# Substitutions in a minibinder against the alkylhydroperoxidase AhpD core

A binder at this site on the alkylhydroperoxidase AhpD core faces a chemically mixed surface. Hydrophobic side chains lie among acidic and basic ones, on helices flanked by loops. The problem is to cover the nonpolar atoms without stranding a charge away from both water and a partner.

Target sequence: MSTEPNTTDTAATRNPEEPPRLDWTEPAPDLYKAMVRLDRVAREGVDPVLLELVKIRASQLNRCAFCLDMHSKDALAAGESVERIVQLSAWQESRHFYTAKEIAALELTEAVTVLTDGFVPDEVYARARAAFDETELARLVGAIIVINAWNRFGVTFRLTPGHYTPGQYQHAH

Starting minibinder, 82 residues: QAFTESDFFRFFIRIAKRAGLNQDDFIDLIDDFEEVLEANGLSYSDFSSSEHREFFRRFLEDFFEARGLDDDFDVDDLLSRV

Co-folded model of the target and the binder:
């Protein structure tokens, strides 16, 4: 009839967070600045709703948890549906959640991200070219490259997901 | 000793993280700062280590005030941790 208060950390406790390997922005702040400027340039003139889907899909393919935290929260804050976000990992079977333009971008995202698994097939490029004018297409490819670069920093340095706060500062005066 | 451009960027990254600024606000912070430098005929090399904190305080106060955020942040507290 002795009852011991259970103060152990086992069954009910989430795993502890791990620190990143390196906060790379400290030793290379100029590199971080250059990355952010390239990011802004690459997204100019591309539909921001479409671009968030691209960023989430690339981050899934590269398994960057830090980037998934950021871009899923940004998409939700911008009014994206949970369903469209959740379906992205299976977009090939969920095409009716997306526009034809969004599908063309997701096909291109697959090809450019997992590049040596088929390169960029002529059909994928042709559908992208039909959906995007030359300037938009160049910017879209740039944005895909940029999110892939961010993913590689996040995975290499094991940046900690879960703490991103989306968007603008939340208090207005 | 002169405060380097990289020291300023590191400082701004730390400020942006503590204030919860997104990447667009971070670039605006840098662009606004560079605009203030140009308007005053200054460059990054014009600051000693003892001068930069006062300049930063005034700049950050103006930056947050212009965005209606001046009641949300204690600039001295932000600067104490960077």
């Amino acid at each position: 009839m002795s009852t011991e208060p259970n103060t152990t950390d086992t069954a009910a406790t989430r795993n502890p967070e791990e620190p990143p390997r390196l906060d790379w922005t400290e030793p290379a702040p100029d590199l971080y600045k250059a990355m952010v400027r390239l990011d802004r340039v690459a997204r100019e003139g591309v539909d921001p709703v479409l671009l968030e889907l691209v960023k989430i899909r690339a981050s899934q393919l590269n398994r960057c948890a830090f980037c998934l935290d950021m871009h899923s929260k940004d998409a939700l804050a911008a009014g994206e549906s949970v369903e469209r976000i959740v379906q992205l990992s299976a977009w090939q079977e969920s095409r009716h959640f997306y526009t034809a333009k969004e599908i063309a971008a997701l096909e291109l995202t697959e090809a450019v991200t997992v590049l040596t698994d088929g390169f960029v097939p002529d059909e994928v490029y042709a559908r992208a070219r039909a959906a995007f004018d030359e300037t938009e297409l160049a910017r879209l490819v740039g944005a895909i490259i940029v999110i892939n670069a961010w993913n590689r920093f996040g995975v290499t340095f094991r940046l900690t997901p879960g703490h991103y706060t989306p968007g603008q500062y939340q208090h207005a005066h | 000793q002169a405060f380097t451009e990289s020291d300023f960027f590191r400082f701004f990254i730390r400020i942006a993280k503590r204030a919860g600024l997104n990447q667009d606000d971070f670039i605006d912070l840098i662009d606004d700062f560079e605009e203030v430098l140009e308007a005053n005929g200054l460059s990054y090399s014009d600051f000693s280590s003892s001068e930069h904190r006062e300049f930063f305080r005034r700049f950050l106060e103006d930056f947050f005030e212009a965005r209606g955020l001046d009641d949300d942040f204690d600039v001295d507290d932000l600067l104490s941790r960077v």

All structures and binding outcomes here came from computation, not measurement. Each design was built on and compared with the incumbent, the best design up to that point.

At the start, binder helix 1 lay against the target's stretch from D23 to K33. Binder helix 2 covered the target's Y32 and V36 and paired its acidic residues with the target's K33, R37, R40 and R43.

## Q23R+E38A

Q23R+E38A came out ahead in the prediction and became the incumbent. In binder helix 2, Q23 had touched only the target's V36. Arginine also reached M70 and W150 and formed a salt bridge with D39, as suits a long nonpolar stem with a charged tip. Binder position 38 made no lasting contact either way. That points to the arginine, although the two substitutions were not separated.

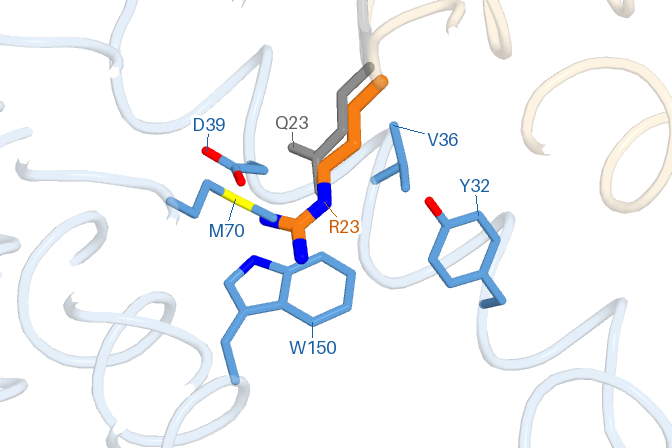
Q23R near the target's V36, D39, M70 and W150, with the old side chain gray, the new one orange and target residues blue. Dashes in these pictures mark polar contacts in a single prediction; only those that persist from model to model count as bonds in the text.

## R23V

Predicted binding was much weaker with R23V. Valine kept the contact with the target's V36 but lost M70, W150 and the D39 salt bridge. A short, branched side chain apparently could not span the distance.

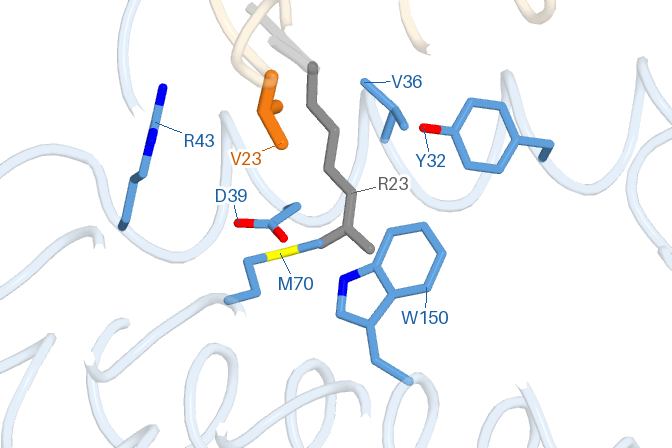
R23V with the target's V36, D39, M70 and W150.

## I27M

I27M was predicted to be neutral and was not kept. Methionine lay against the target's V36, R37 and R40 just as isoleucine had, suggesting that this helix 2 position did not need a particular hydrophobic shape.

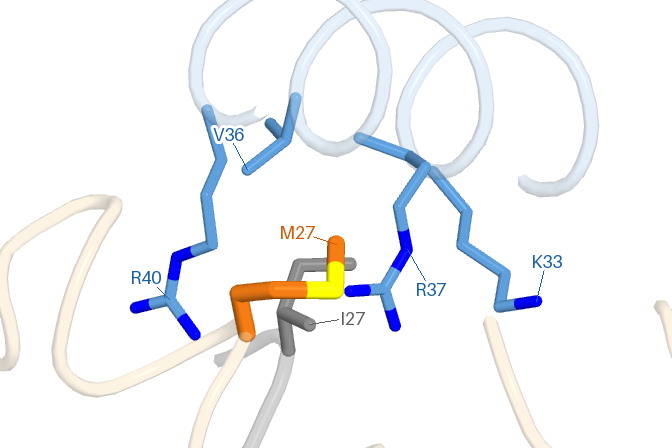
I27M with the target's V36, R37 and R40.

## G20E+R67Y

G20E+R67Y left predicted binding about the same. Neither original residue had held a steady contact. The new loop glutamate hydrogen-bonded to the target's T165, and the helix 4 tyrosine rested on its Y169. These additions brought no net advantage, and the incumbent stayed.

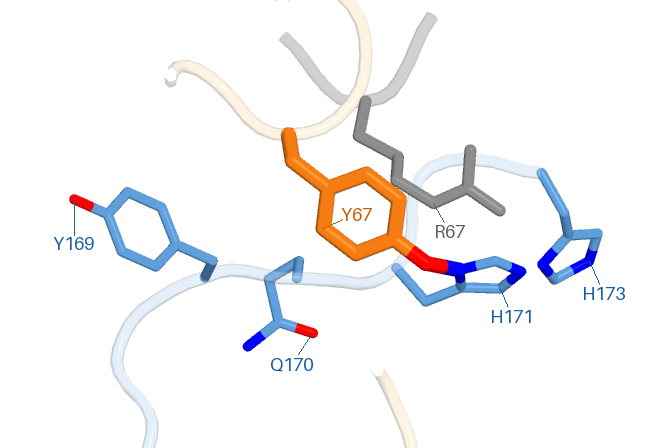
R67Y with the target's Y169, Q170, H171 and H173.

## F9H

The modelled interface was about as good with F9H, which was not adopted. In helix 1, phenylalanine had covered the target's P29, D30 and K33. Histidine gave up P29 but hydrogen-bonded to D30 and K33, so polar bonding may have offset the lost packing.

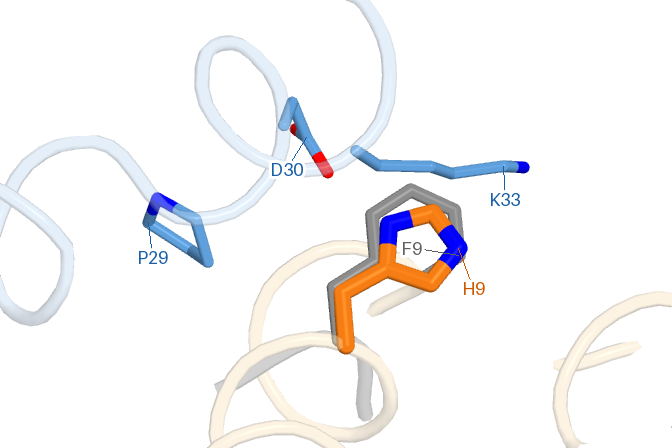
F9H with the target's P29, D30 and K33.

## I13R

I13R was predicted to be deleterious. This helix 1 isoleucine had nestled against the target's T25, P29 and Y32. Arginine instead formed salt bridges with D23 and E26 and touched Y169. The binder shifted, and its R10 lost a hydrogen bond to the target's E26 backbone. The new charge pairs seemingly could not replace a fitted hydrophobic contact.

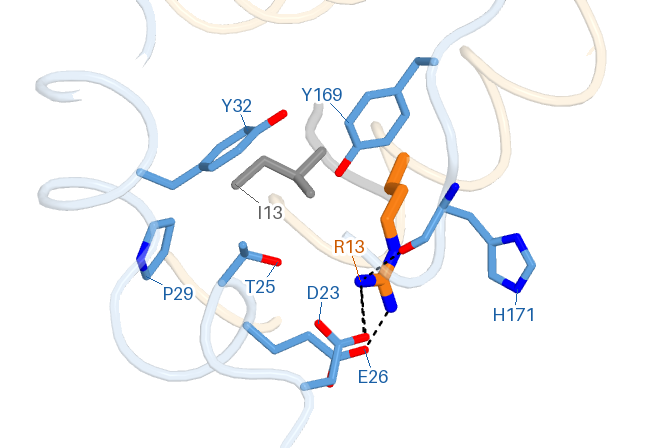
I13R with the target's D23, T25, E26, P29 and Y32.

## R14W+A66F

R14W+A66F came out behind in the prediction. Binder R14 had formed a salt bridge with the target's E26, whereas tryptophan found no stable partner. Binder position 66, in helix 4, had none before or after. The missing bridge is a plausible cause, but an effect of phenylalanine on the binder's fold cannot be excluded.

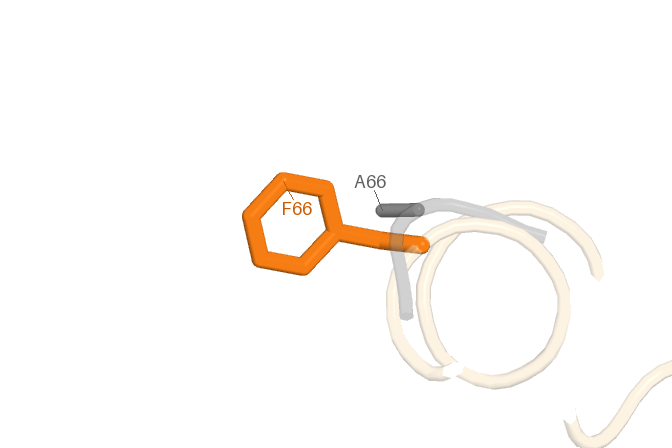
A66F, with no target residue close enough to be drawn.

## S6W

S6W was expected to reduce affinity. The helix 1 serine had only grazed the target's P29 and D30, and tryptophan packed against both, while binder F26 lost touch with the target's K33. The contacts do not clearly explain the result, though a bulky ring may crowd this edge.

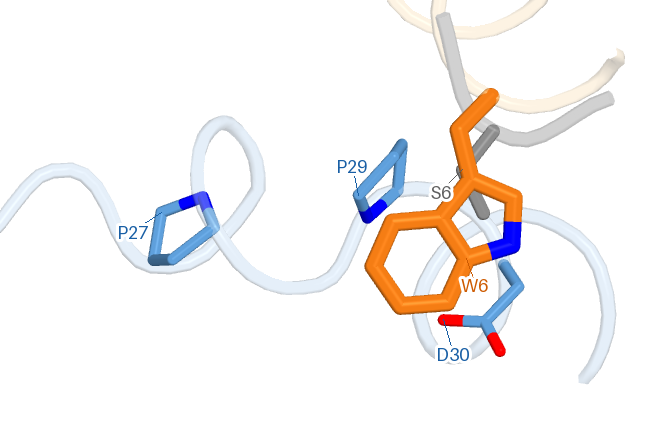
S6W with the target's P27, P29 and D30.

## R10P+R67I

Predicted binding fell sharply with R10P+R67I, and no reliable pose emerged. Binder R10 had packed against the target's E26 and P29 and hydrogen-bonded to the E26 backbone, while R67 had no steady contact. Proline lacks a backbone amide hydrogen and could have disrupted helix 1, but its effect was not isolated.

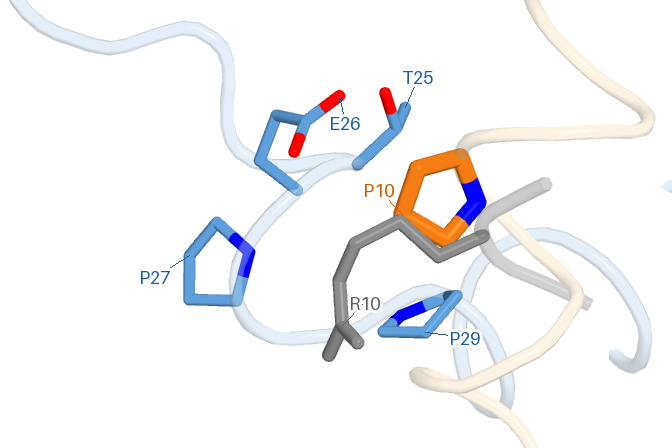
R10P laid onto the earlier design's pose, with the target's T25, E26, P27 and P29.

## I27Y

I27Y came out level in the prediction and was set aside. Tyrosine retained isoleucine's contacts with the target's V36, R37 and R40 and added K33. However, binder R23 lost its salt bridge to the target's D39, as did binder D31 to R37. The gain and losses may have cancelled.

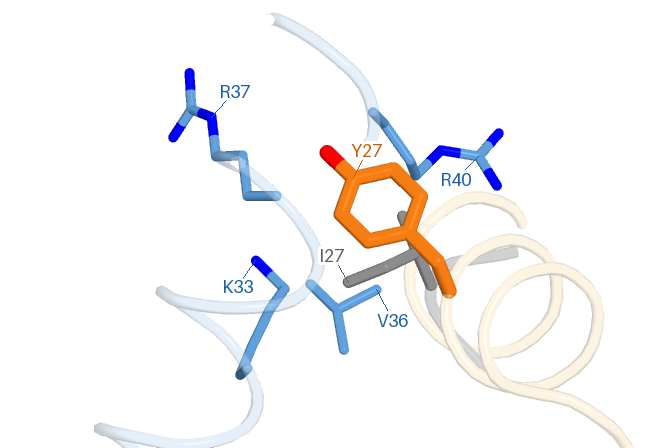
I27Y with the target's K33, V36, R37 and R40.

## R10I+I27D

The modelled interface deteriorated with R10I+I27D. Isoleucine at binder position 10 kept the target's P29 but lost E26, including the backbone hydrogen bond. Aspartate at 27 still touched the target's V36 and exchanged packing on R37 and R40 for salt bridges. Either the missing hydrogen bond or a charge beside a hydrophobic patch could have been responsible.

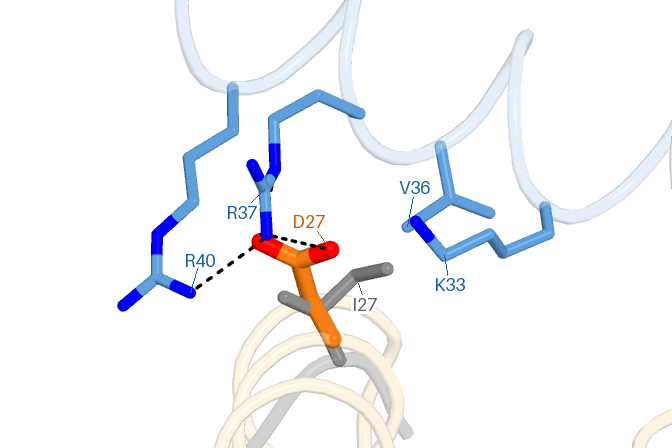
I27D with the target's K33, V36, R37 and R40.

## F9L

F9L was predicted to be beneficial and was carried forward. Leucine met the same target residues as phenylalanine: P29, D30 and K33. Binder E5 gained a salt bridge with that lysine, while binder L69 left the target's Y169. A compact aliphatic side chain may have fitted better here than either ring.

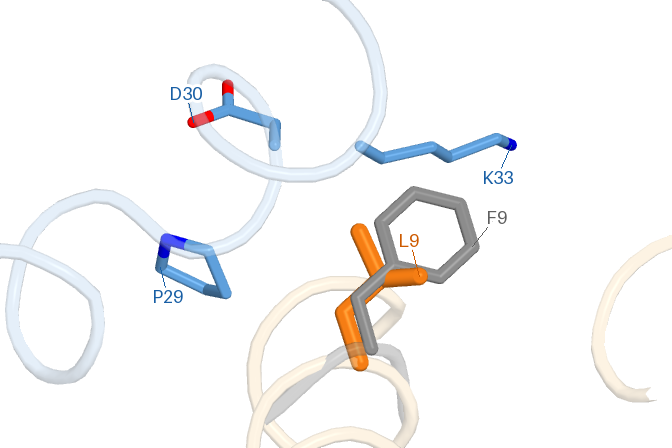
F9L with the target's P29, D30 and K33.

## L69Y

Predicted binding was essentially unchanged by L69Y, so the incumbent stood. The leucine in this binder loop no longer had a steady contact, and tyrosine merely brushed the target's Y169, probably too lightly to matter.

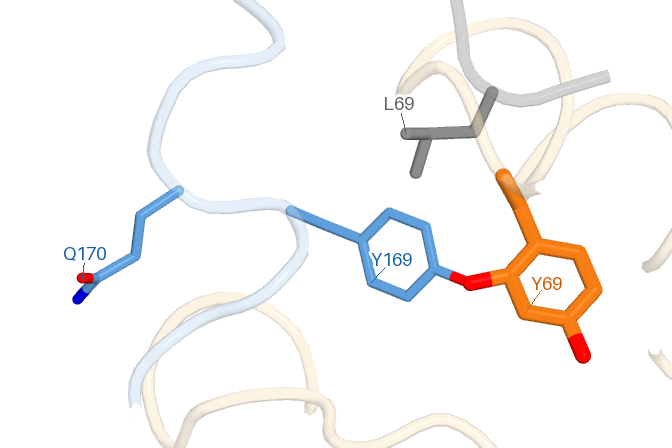
L69Y with the target's Y169 and Q170.

## I30V

I30V was expected to enhance affinity and became the incumbent. In helix 2, isoleucine had packed on the target's K33, which valine scarcely reached, and the pose shifted. Reduced contact does not itself explain the gain, but removing a methylene may have let the binder settle more favorably.

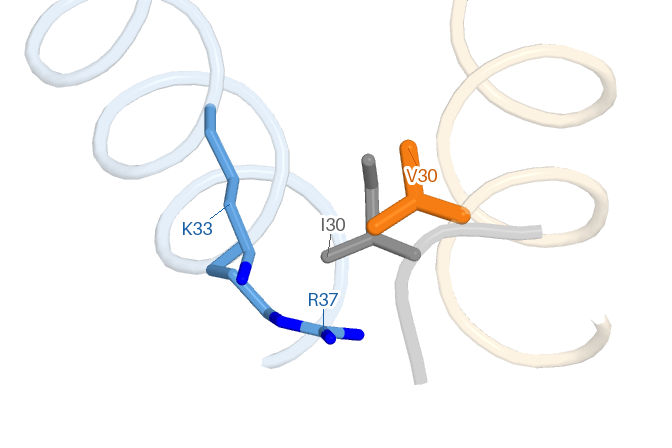
I30V with the target's K33 and R37.

## R10W

R10W gave weaker predicted binding. Tryptophan still lay against the target's E26 but lost arginine's packing on P29 and its hydrogen bond to the E26 backbone. This single substitution suggested that arginine's flexible reach and hydrogen-bonding tip mattered, consistent with the earlier proline and isoleucine designs.

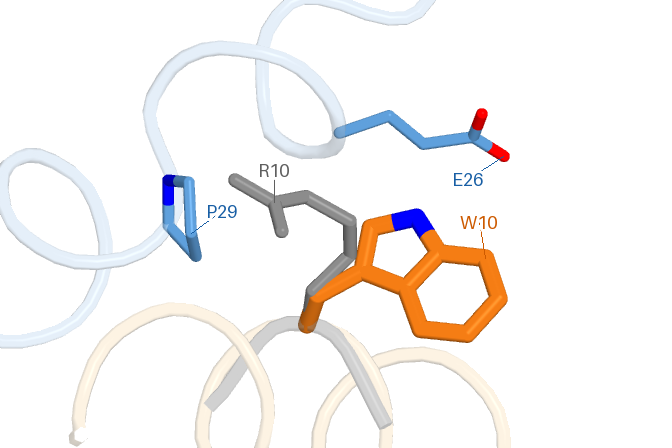
R10W with the target's E26 and P29.

## R14Y+D24S

R14Y+D24S fell behind the incumbent in the prediction. Tyrosine lost the salt bridge to the target's E26, although binder R10 formed one instead. In helix 2, serine kept hydrogen bonds to the target's R40 but lacked aspartate's salt bridges with R40 and R43. Binder I13 and K17 also let go of the target's T25. Lost charge pairing probably contributed, but the cost could not be assigned to either substitution.

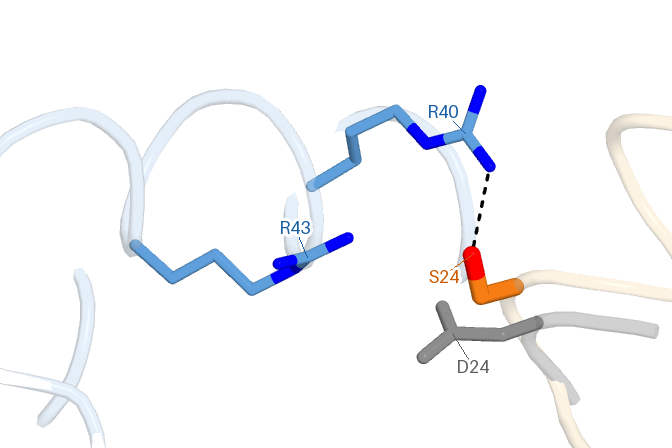
D24S with the target's R40 and R43.

## F26M

F26M was predicted to be deleterious. The helix 2 phenylalanine had rested on the target's Y32, and methionine touched both Y32 and V36. Despite that wider reach, a flexible chain may have matched the tyrosine less well than a rigid aromatic ring.

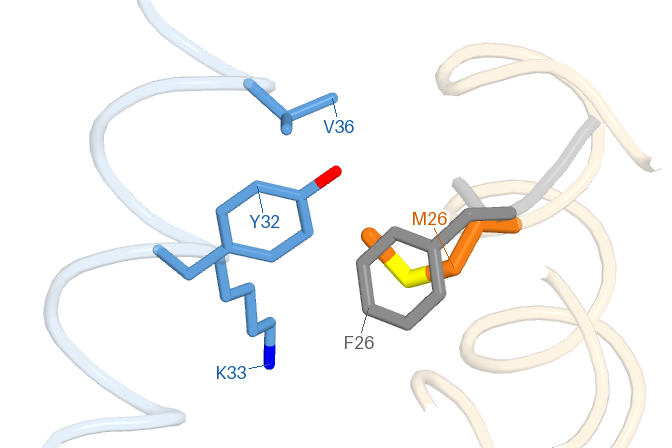
F26M with the target's Y32, K33 and V36.

## R23Y

Predicted binding weakened with R23Y. In this incumbent, arginine packed on the target's V36, M70 and W150, though it no longer bridged to D39. Tyrosine kept V36 and W150, lost M70 and lay against D39, and the pose shifted. Together with valine, this suggested that the site preferred a long, flexible side chain, perhaps helped by positive charge.

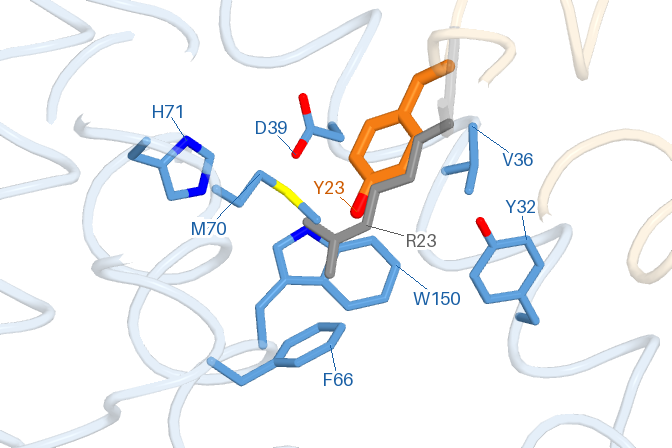
R23Y with the target's V36, D39, M70 and W150.

## The final design

The best design carried F9L+Q23R+I30V+E38A. It came out far ahead of the start in the prediction, with a confidently modelled interface.

Final sequence: QAFTESDFLRFFIRIAKRAGLNRDDFIDLVDDFEEVLAANGLSYSDFSSSEHREFFRRFLEDFFEARGLDDDFDVDDLLSRV

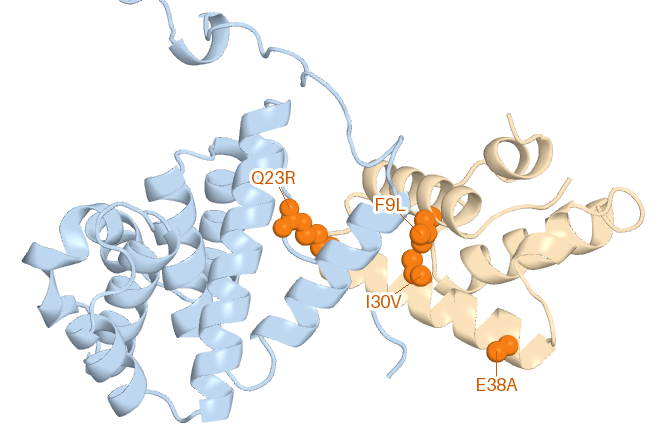
The whole final complex, with the target pale blue, the binder pale orange and the side chains that differ from the start as orange spheres.

## What the target wants from a binder

In binder helix 1, the predictions favor leucine at 9 and isoleucine at 13 around the target's P29, arginine at 10 for the E26 backbone, and a small residue at 6. Binder R14 and K17 paired with the target's E26 and D23, although neither was tested alone.

In binder helix 2, they favor arginine at 23 reaching the target's M70 and W150, phenylalanine at 26 against Y32, and valine at 30. Position 27 accepted isoleucine, methionine or tyrosine. The binder's acidic D24, D28, D31 and E34 complemented the target's basic row from K33 to R43. In the final model, binder L21, N22, D25, D28, L29 and D32 also engaged the target's loop from Y164 to H171, but these positions were never varied.

The predictions disfavor tryptophan at binder positions 6 and 10, arginine at 13, valine or tyrosine at 23, and methionine at 26. Proline within helix 1 and removal of the charges at 14 and 24 also look risky, on evidence from paired substitutions only. Across these designs, the fit of a side chain appeared to matter more than how many target residues it touched.